The target is a bacterial transcriptional regulator of the ArsR family, and the starting design is an 85-residue minibinder with three helices. All structures and outcomes here come from a prediction model rather than measurement, and real binding may differ.

Target sequence: MNQLINLFKAFSDLNRLRVLAALSQHEELCACQITELLAITPASVSRHMNILISAHLVESRKEGRWVYYRLNRQNKQVNELVNWVMREFENDPAATETKERMAEILQYTPESLCQKQRQTSCSHKK

Starting design: SKELKEEYKRLLKELYEQQVEIFELQEEYLSEEEKKEMRNFIAFIKRQAEGVDQFSDSLNEFLIKFLEEEIEAQKKKIEELKAAQ

Predicted structure:
Amino acid sequence: MNQLINLFKAFSDLNRLRVLAALSQHEELCACQITELLAITPASVSRHMNILISAHLVESRKEGRWVYYRLNRQNKQVNELVNWVMREFENDPAATETKERMAEILQYTPESLCQKQRQTSCSHKK
Amino acid sequence: SKELKEEYKRLLKELYEQQVEIFELQEEYLSEEEKKEMRNFIAFIKRQAEGVDQFSDSLNEFLIKFLEEEIEAQKKKIEELKAAQ
């Protein structure tokens, strides 16, 4: 790692902390689930995910048209830092909110969430 | 060790001071979103210094190595920003 500043910057945003917390609890999430969690534009989600990937905190994989994300756990020292950051994040009310939101989001299929996000006038829950 | 934690804290303080100086030199050219991002980053550095006592020697050694490299790179950035004034 030759740009430690990028790693520290990745930890400096509340939405990226929510993503890291969710991926710590749920192993792998699709882009639609992350969009639903953050409630921001898909472009903004993509920017956050690119920052996390560039910092080597998150990996992506494609399966057809679906993008899935998981934590990169290859570096032991970085994993220890992530654990500390997540413990500090637990002191923020957003951590509890994130857990509650994820429990709700996981009641929907990824397909249902993606369709809902493209159609603001339609309800495709469950 | 205590020595590793003190060295890490010292380097974090140096990085913090560099980021404050960079922010002050760039402030008038930054968008409001960019300012928010820099303030959050500076705050993270400060919070990390408060948590360093919880880090293993392995993590401290890892971070010290990369902080030394980053501090040197940031000196060059500060020189460039001052030259542009």
């Amino acid at each position: 790692m030759n740009q430690l500043i990028n790693l520290f910057k990745a930890f400096s945003d509340l939405n990226r902390l929510r993503v890291l917390a969710a991926l710590s609890q749920h192993e792998e999430l699709c882009a639609c689930q992350i969009t639903e969690l953050l409630a921001i534009t898909p472009a903004s989600v993509s920017r956050h995910m690119n920052i996390l990937i560039s910092a080597h905190l998150v990996e992506s994989r494609k399966e057809g048209r679906w993008v899935y994300y998981r934590l990169n756990r290859q570096n032991k020292q970085v994993n220890e830092l992530v654990n500390w950051v997540m413990r500090e994040f637990e002191n923020d009310p957003a951590a509890t909110e994130t857990k509650e939101r994820m429990a709700e989001i996981l009641q929907y299929t990824p397909e249902s969430l993606c369709q809902k996000q493209r159609q603001t006038s339609c309800s495709h829950k469950k | 060790s205590k020595e590793l934690k003190e060295e890490y804290k010292r380097l974090l303080k140096e990085l913090y001071e560099q980021q404050v100086e960079i922010f002050e030199l760039q402030e008038e050219y930054l968008s409001e979103e960019e300012k928010k991002e820099m303030r959050n980053f500076i705050a993270f550095i400060k919070r990390q210094a408060e948590g360093v006592d919880q880090f293993s020697d392995s993590l401290n050694e890892f971070l010290i190595k990369f902080l030394e490299e980053e501090i040197e790179a940031q000196k060059k950035k500060i020189e460039e920003l001052k030259a542009a004034q």

The binder covers a largely hydrophobic, helical surface. Its Leu15, Phe41, Phe44 and Gln48 surround target Phe8, while the loop after its second helix places Gln54 and Phe55 against target Trp84 and Ser56 against target Glu80. Its third helix runs from target Gln77, Val78 and Leu81, met by Leu59 and Phe62, to target Leu4 and Ile5, met by Phe66, Leu67 and Glu70. This is the first working design, and each round is compared with the working design of the moment.

## Round 1: F55I and S58L

F55I and S58L likely disfavor complex formation, and strongly. Before the edits, loop residue Phe55 rests on target Leu81 and Trp84, and Ser58 in the third helix hydrogen-bonds to target Gln77. Isoleucine offers less surface than the ring, and leucine has no hydroxyl. Either loss could matter, but the variant cannot be placed reliably on the target, so its contacts are unknown.

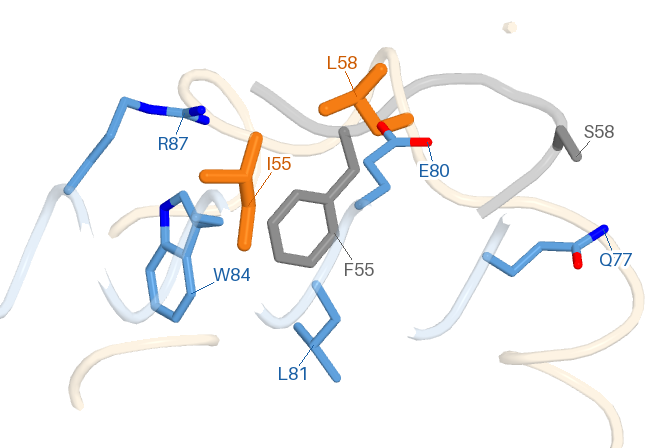
F55I and S58L overlaid on the earlier pose near target Gln77, Leu81 and Trp84, with old side chains gray, new ones orange and target residues blue. In every panel, a dashed line is a polar contact in that particular model; a bond that most other predictions lack is treated as absent in the text.

## Round 2: G51W and L59Y

For G51W with L59Y, the predicted call is far worse. Gly51 in the loop grazes target Trp84, whereas Trp51 finds no consistent partner. Leu59 in the third helix lies against target Gln77, Glu80 and Leu81; Tyr59 instead hydrogen-bonds to the backbone of target Phe11 and meets Leu17 and Glu88. The binder adopts a different pose, suggesting that the original fit cannot accommodate one or both larger side chains.

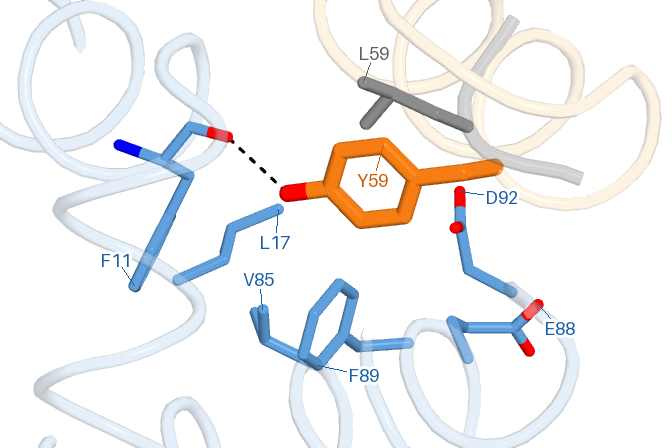
L59Y near target Phe11, Leu17 and Glu88, with the old binder overlaid on the new pose.

## Round 3: M38E and Q54P

Introducing M38E and Q54P into the binder raises its predicted affinity for the target. Met38 in the second helix has no lasting contact, but Glu38 forms a salt bridge with target Lys9. Pro54 keeps the contact of Gln54 with target Trp84 and may stiffen the loop.

Elsewhere, binder Leu12 reaches target Phe8, Glu33 meets target Arg47, and Glu37 comes near the like-charged target Asp13. Binder Phe44 leaves target Val85, and Gln48 leaves target Phe8. The gain cannot be assigned to either edit alone, and both enter the working design.

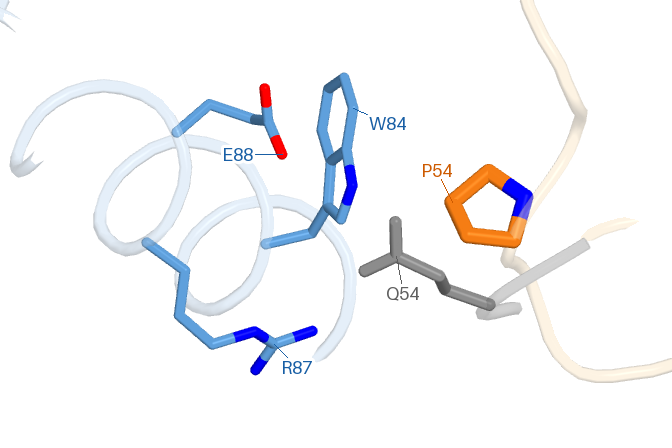
Q54P beside target Trp84, Arg87 and Glu88.

## Round 4: L67H and E70Q

Introduced into the binder, L67H and E70Q give a predicted affinity that is severely compromised. In the working design, these third-helix positions cover target Leu4 and Ile5, respectively. The variant has no dependable pose. Polar histidine is plausibly a poor substitute for leucine against target Leu4, although removing the charge at binder position 70 may also contribute.

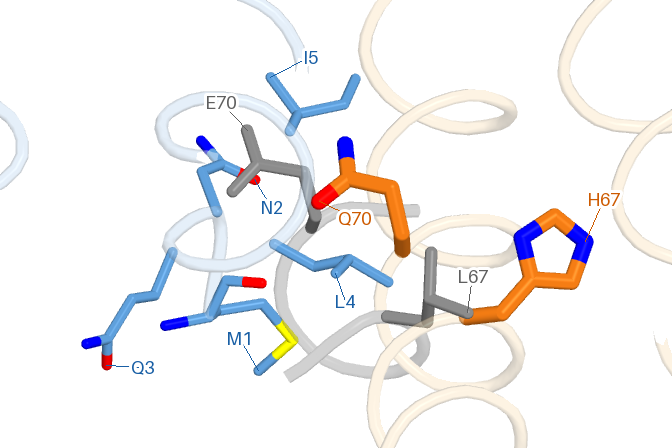
L67H and E70Q beside target Met1 through Ile5.

## Round 5: Q48W and F55I

With Q48W and F55I in place, modelled binding falls. Trp48 in the second helix keeps the glutamine's contact with target Trp84 and adds Val85. Ile55 retains target Trp84 but no longer reaches Leu81.

Binder Tyr8, Val52 and Leu59 also gather on target Trp84, while Ser56 loses its backbone hydrogen bond to target Glu80, and Ser58 and Leu59 lose target Gln77. Extra packing on the tryptophan apparently fails to offset these losses. Both variants carrying F55I fare poorly, though neither isolates it.

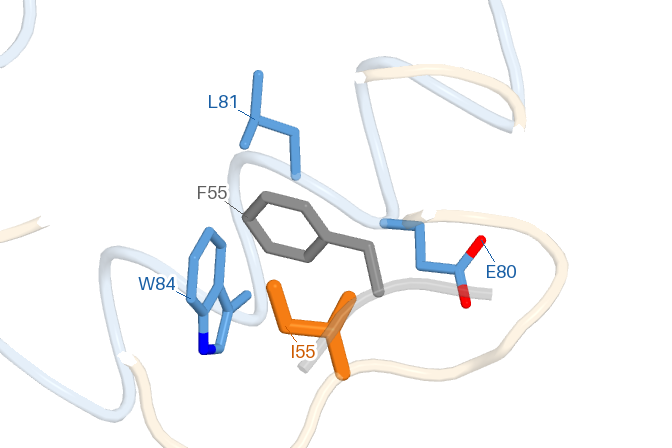
F55I beside target Glu80, Leu81 and Trp84.

## Round 6: Y8H and Q74K

What Y8H and Q74K produce is far weaker predicted binding. Binder Tyr8, in the first helix, only brushes target Phe8, and Gln74, in the third, lies against target Ile5. No credible pose emerges for the variant. These modest contacts do not explain so large a drop; a disturbance of the binder's own helix packing is one possibility.

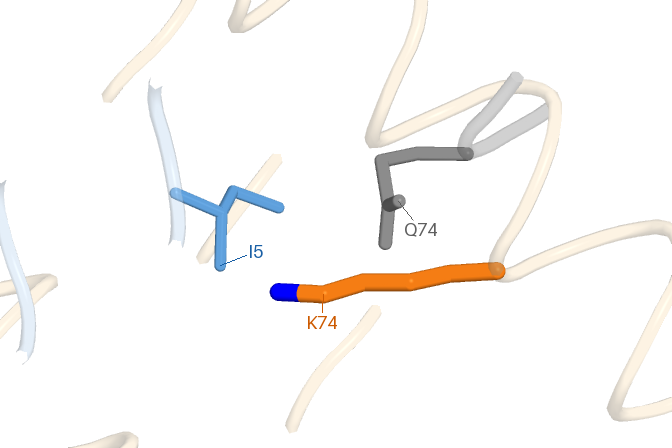
Q74K beside target Ile5, with the variant overlaid on the earlier pose.

## Round 7: F41Y and L67R

F41Y and L67R likely disfavor complex formation by a wide margin. Phe41 in the second helix contacts target Ile5, Phe8 and Lys9, but Tyr41 keeps only the last two. Arg67 abandons the leucine's partner, target Leu4, for Phe8.

The pose shifts: binder Leu63 takes up contact with target Phe8 as Leu12 loses it, Pro54 leaves target Trp84, and Ser56 loses its backbone bond to target Glu80. Both edits bring polar groups to a hydrophobic patch, which may explain the displacement.

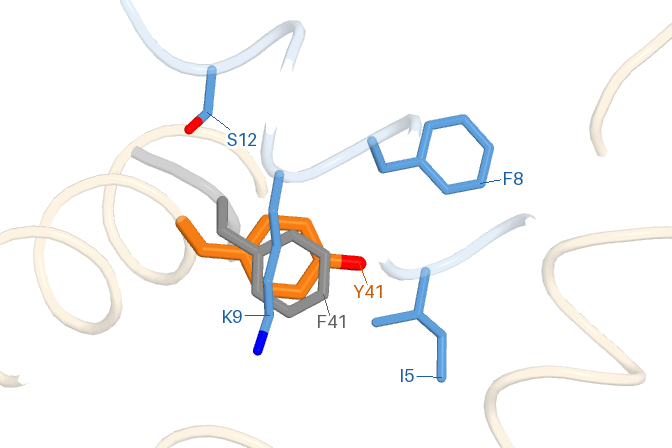
F41Y among target Ile5, Phe8, Lys9 and Ser12.

## Round 8: F41L and F66M

The computed call on F41L with F66M is better. Leu41 preserves the phenylalanine's contacts with target Ile5, Phe8 and Lys9. Met66 in the third helix keeps target Leu4 and adds Gln3.

The first helix also engages, with Leu15 on target Ile5 and Phe8 and Gln19 on target Ile5. Binder Glu38 loses its salt bridge, and Gln74 leaves target Ile5. Slimmer nonpolar side chains may let the helices settle more closely around this patch. Both edits join the working design.

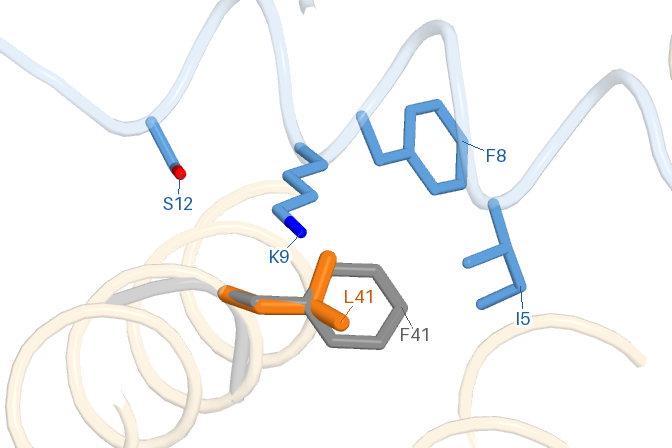
F41L among target Ile5, Phe8, Lys9 and Ser12.

## Round 9: F44I and S56V

Introducing F44I and S56V sharply lowers the binder's predicted affinity. Phe44 in the second helix spans target Phe8, Phe11 and Ser12, and loop residue Ser56 hydrogen-bonds to target Glu80 through both backbone and side chain. Isoleucine lacks the broad aromatic face, and valine lacks the hydroxyl. Either could be responsible, but the variant's placement is too uncertain to assign contacts.

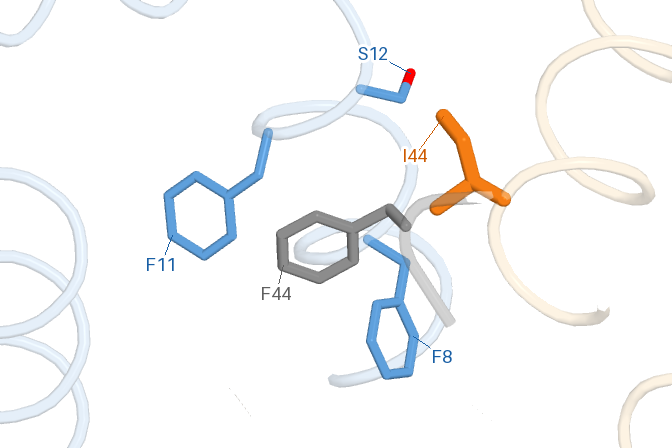
F44I beside target Phe8, Phe11 and Ser12.

## Round 10: L63R and M66L

Once in the binder, L63R and M66L leave its expected affinity greatly compromised. Like the leucine it replaces in the third helix, Arg63 only skims target Leu4 and Leu81. Leu66 keeps target Leu4 but loses the methionine's contact with Gln3, and binder Glu70 loses a hydrogen bond to the backbone of target Leu4. These changes seem small for the outcome, so the cost may lie in placing a charge beside target leucines.

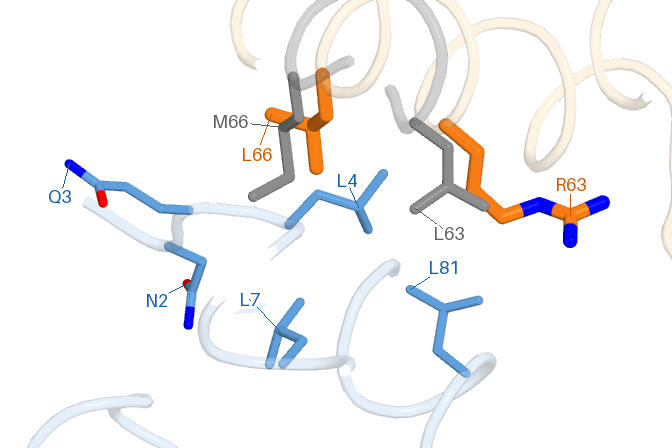
L63R and M66L near target Gln3, Leu4, Leu7 and Leu81.

## Round 11: F44D and F62A

With F44D and F62A in place, predicted binding falls steeply. The edits remove the second-helix ring that covers target Phe8, Phe11 and Ser12 and the third-helix ring that covers target Gln77 and Val78. The model finds no convincing arrangement for the complex. Aspartate would bring a charge to an aromatic surface and alanine would leave a gap, so both are plausible causes.

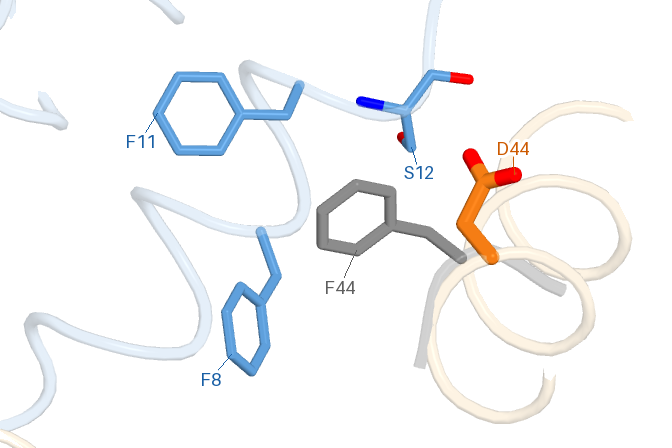
F44D near target Phe8, Phe11 and Ser12, with the variant overlaid on the earlier pose.

## Round 12: Q48E and P54E

Q48E and P54E produce essentially unaltered binding in the model. Glu48 gives up the glutamine's contact with target Trp84, while Glu54 lies against that ring as proline does. The contact from position 48 thus appears dispensable, and position 54 appears to accept varied side chains. The working design keeps Gln48 and Pro54.

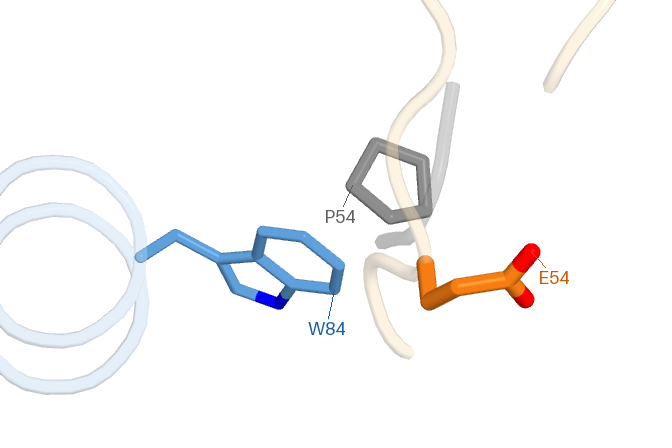
P54E beside target Trp84.

## Round 13: Y8L and L41F

Y8L and L41F likely make complex formation much less favorable. Binder Leu8 loses the tyrosine's faint contact with target Phe8, while the restored Phe41 meets the same target Ile5, Phe8 and Lys9 as leucine.

Binder Glu38 regains its salt bridge to target Lys9, and Leu63 reaches target Leu81. However, binder Gln19, Glu33 and Ile45 lose their packing on target Ile5, Arg47 and Phe8, respectively. The larger ring may hinder close seating, but Tyr8 is also replaced in round 6, so its loss is an equally reasonable explanation.

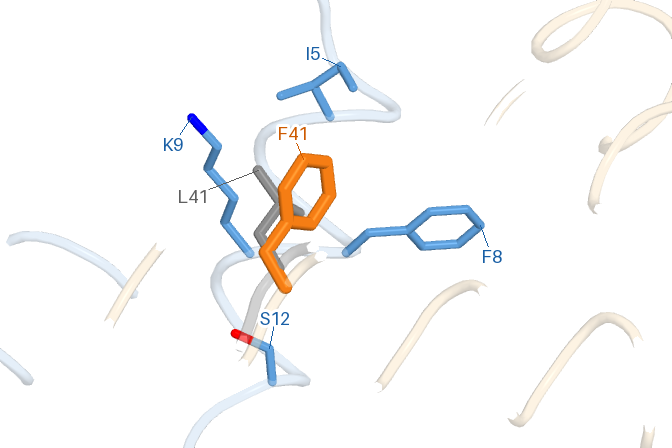
L41F among target Ile5, Phe8, Lys9 and Ser12.

## Round 14: E37R and S58G

For E37R with S58G, the predicted call is worse. Glu37 in the second helix forms salt bridges with target Arg16 and Arg47, despite lying near target Asp13. Arg37 forfeits them and brings a positive charge close to target Arg47. Binder Glu33 also loses its salt bridge and packing with that arginine, and Asn40 leaves target Ser12. Position 58 only grazes target Gln77 before and after, so the charge reversal is the more probable cause.

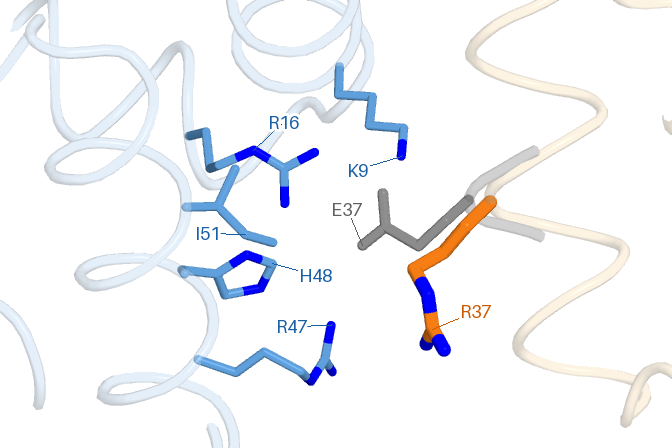
E37R near target Lys9, Arg16 and Arg47.

## Round 15: L15H and E70A

Introducing L15H and E70A keeps the binder's predicted affinity about the same. His15 in the first helix maintains the leucine's contacts with target Ile5 and Phe8. Ala70 loses the glutamate's packing on target Ile5 and its hydrogen bonds to the backbone of Leu4 and Ile5, retaining only slight contact with target Asn2 and Leu4.

Binder Gln74 returns to target Ile5 as Gln19 and Leu41 leave it, and Leu41 also loses target Lys9. The bonds from Glu70 appear nonessential here, which points toward Leu67 as the costlier loss in round 4. Neither edit is kept.

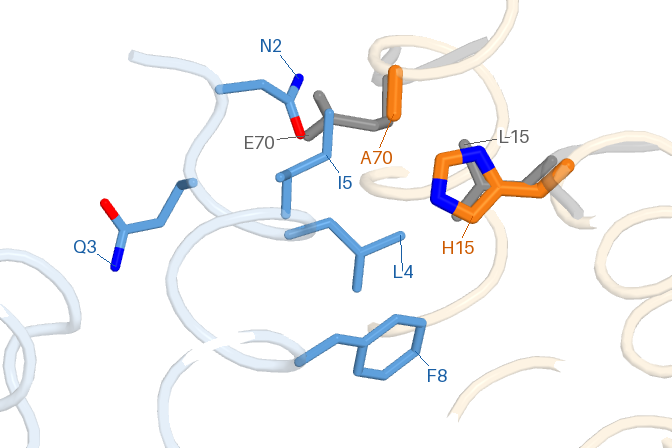
L15H and E70A near target Asn2, Leu4, Ile5 and Phe8.

## Round 16: S56F and E69Q

Introduced into the binder, S56F and E69Q give a reduced computed affinity. Phe56 loses the serine's hydrogen bonds to target Glu80 and finds no stable contact in exchange. Gln69 in the third helix drops a marginal contact with target Met1, and binder Phe62 leaves target Val78. The lost hydrogen bonds are the likelier explanation, consistent with the result for S56V in round 9.

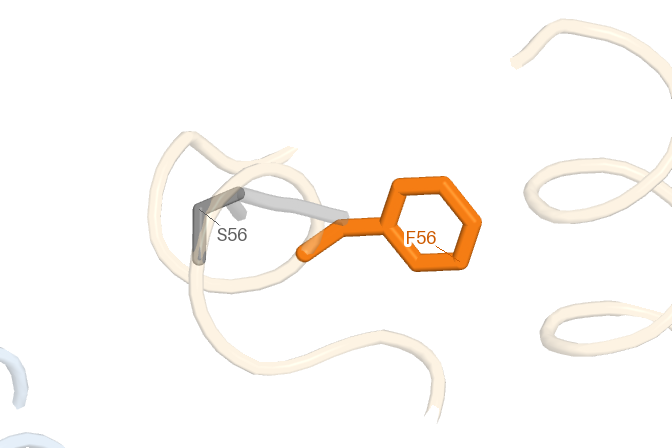
S56F with the old binder overlaid on the new pose, where no target residue is near enough to be drawn.

## The final design

The best design overall is that of round 8, carrying M38E, F41L, Q54P and F66M. Its predicted binding is far better than that of the starting design, and its interface is modelled with confidence.

Final design: SKELKEEYKRLLKELYEQQVEIFELQEEYLSEEEKKEERNLIAFIKRQAEGVDPFSDSLNEFLIKMLEEEIEAQKKKIEELKAAQ

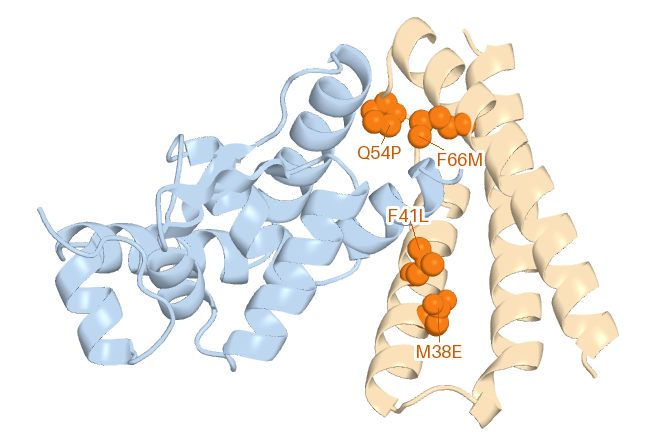
The final complex, with the target pale blue, the binder pale orange and side chains that differ from the start as orange spheres.

Because every round pairs its edits, preferences at single positions remain inferences. The predictions favor close, nonpolar coverage of target Leu4, Ile5, Phe8 and Phe11, with leucine at binder positions 41 and 67, methionine at 66 and phenylalanine at 44. Across target Gln77 to Trp84, they favor binder Phe55, Leu59 and Phe62, with a small hydrogen-bonding serine at 56 for target Glu80. At the target's Arg16 and Arg47, they favor acidic partners, supplied by binder Glu37 and Glu33.

Binder positions 15, 48, 54 and 70 tolerate the His15/Ala70 and Glu48/Glu54 pairs, whereas Tyr8 is best retained despite its slight contact. The predictions argue against polar or charged side chains at 44, 63 and 67, a positive charge at 37, hydrophobic replacements at 56, and large aromatic rings at 51 and 59.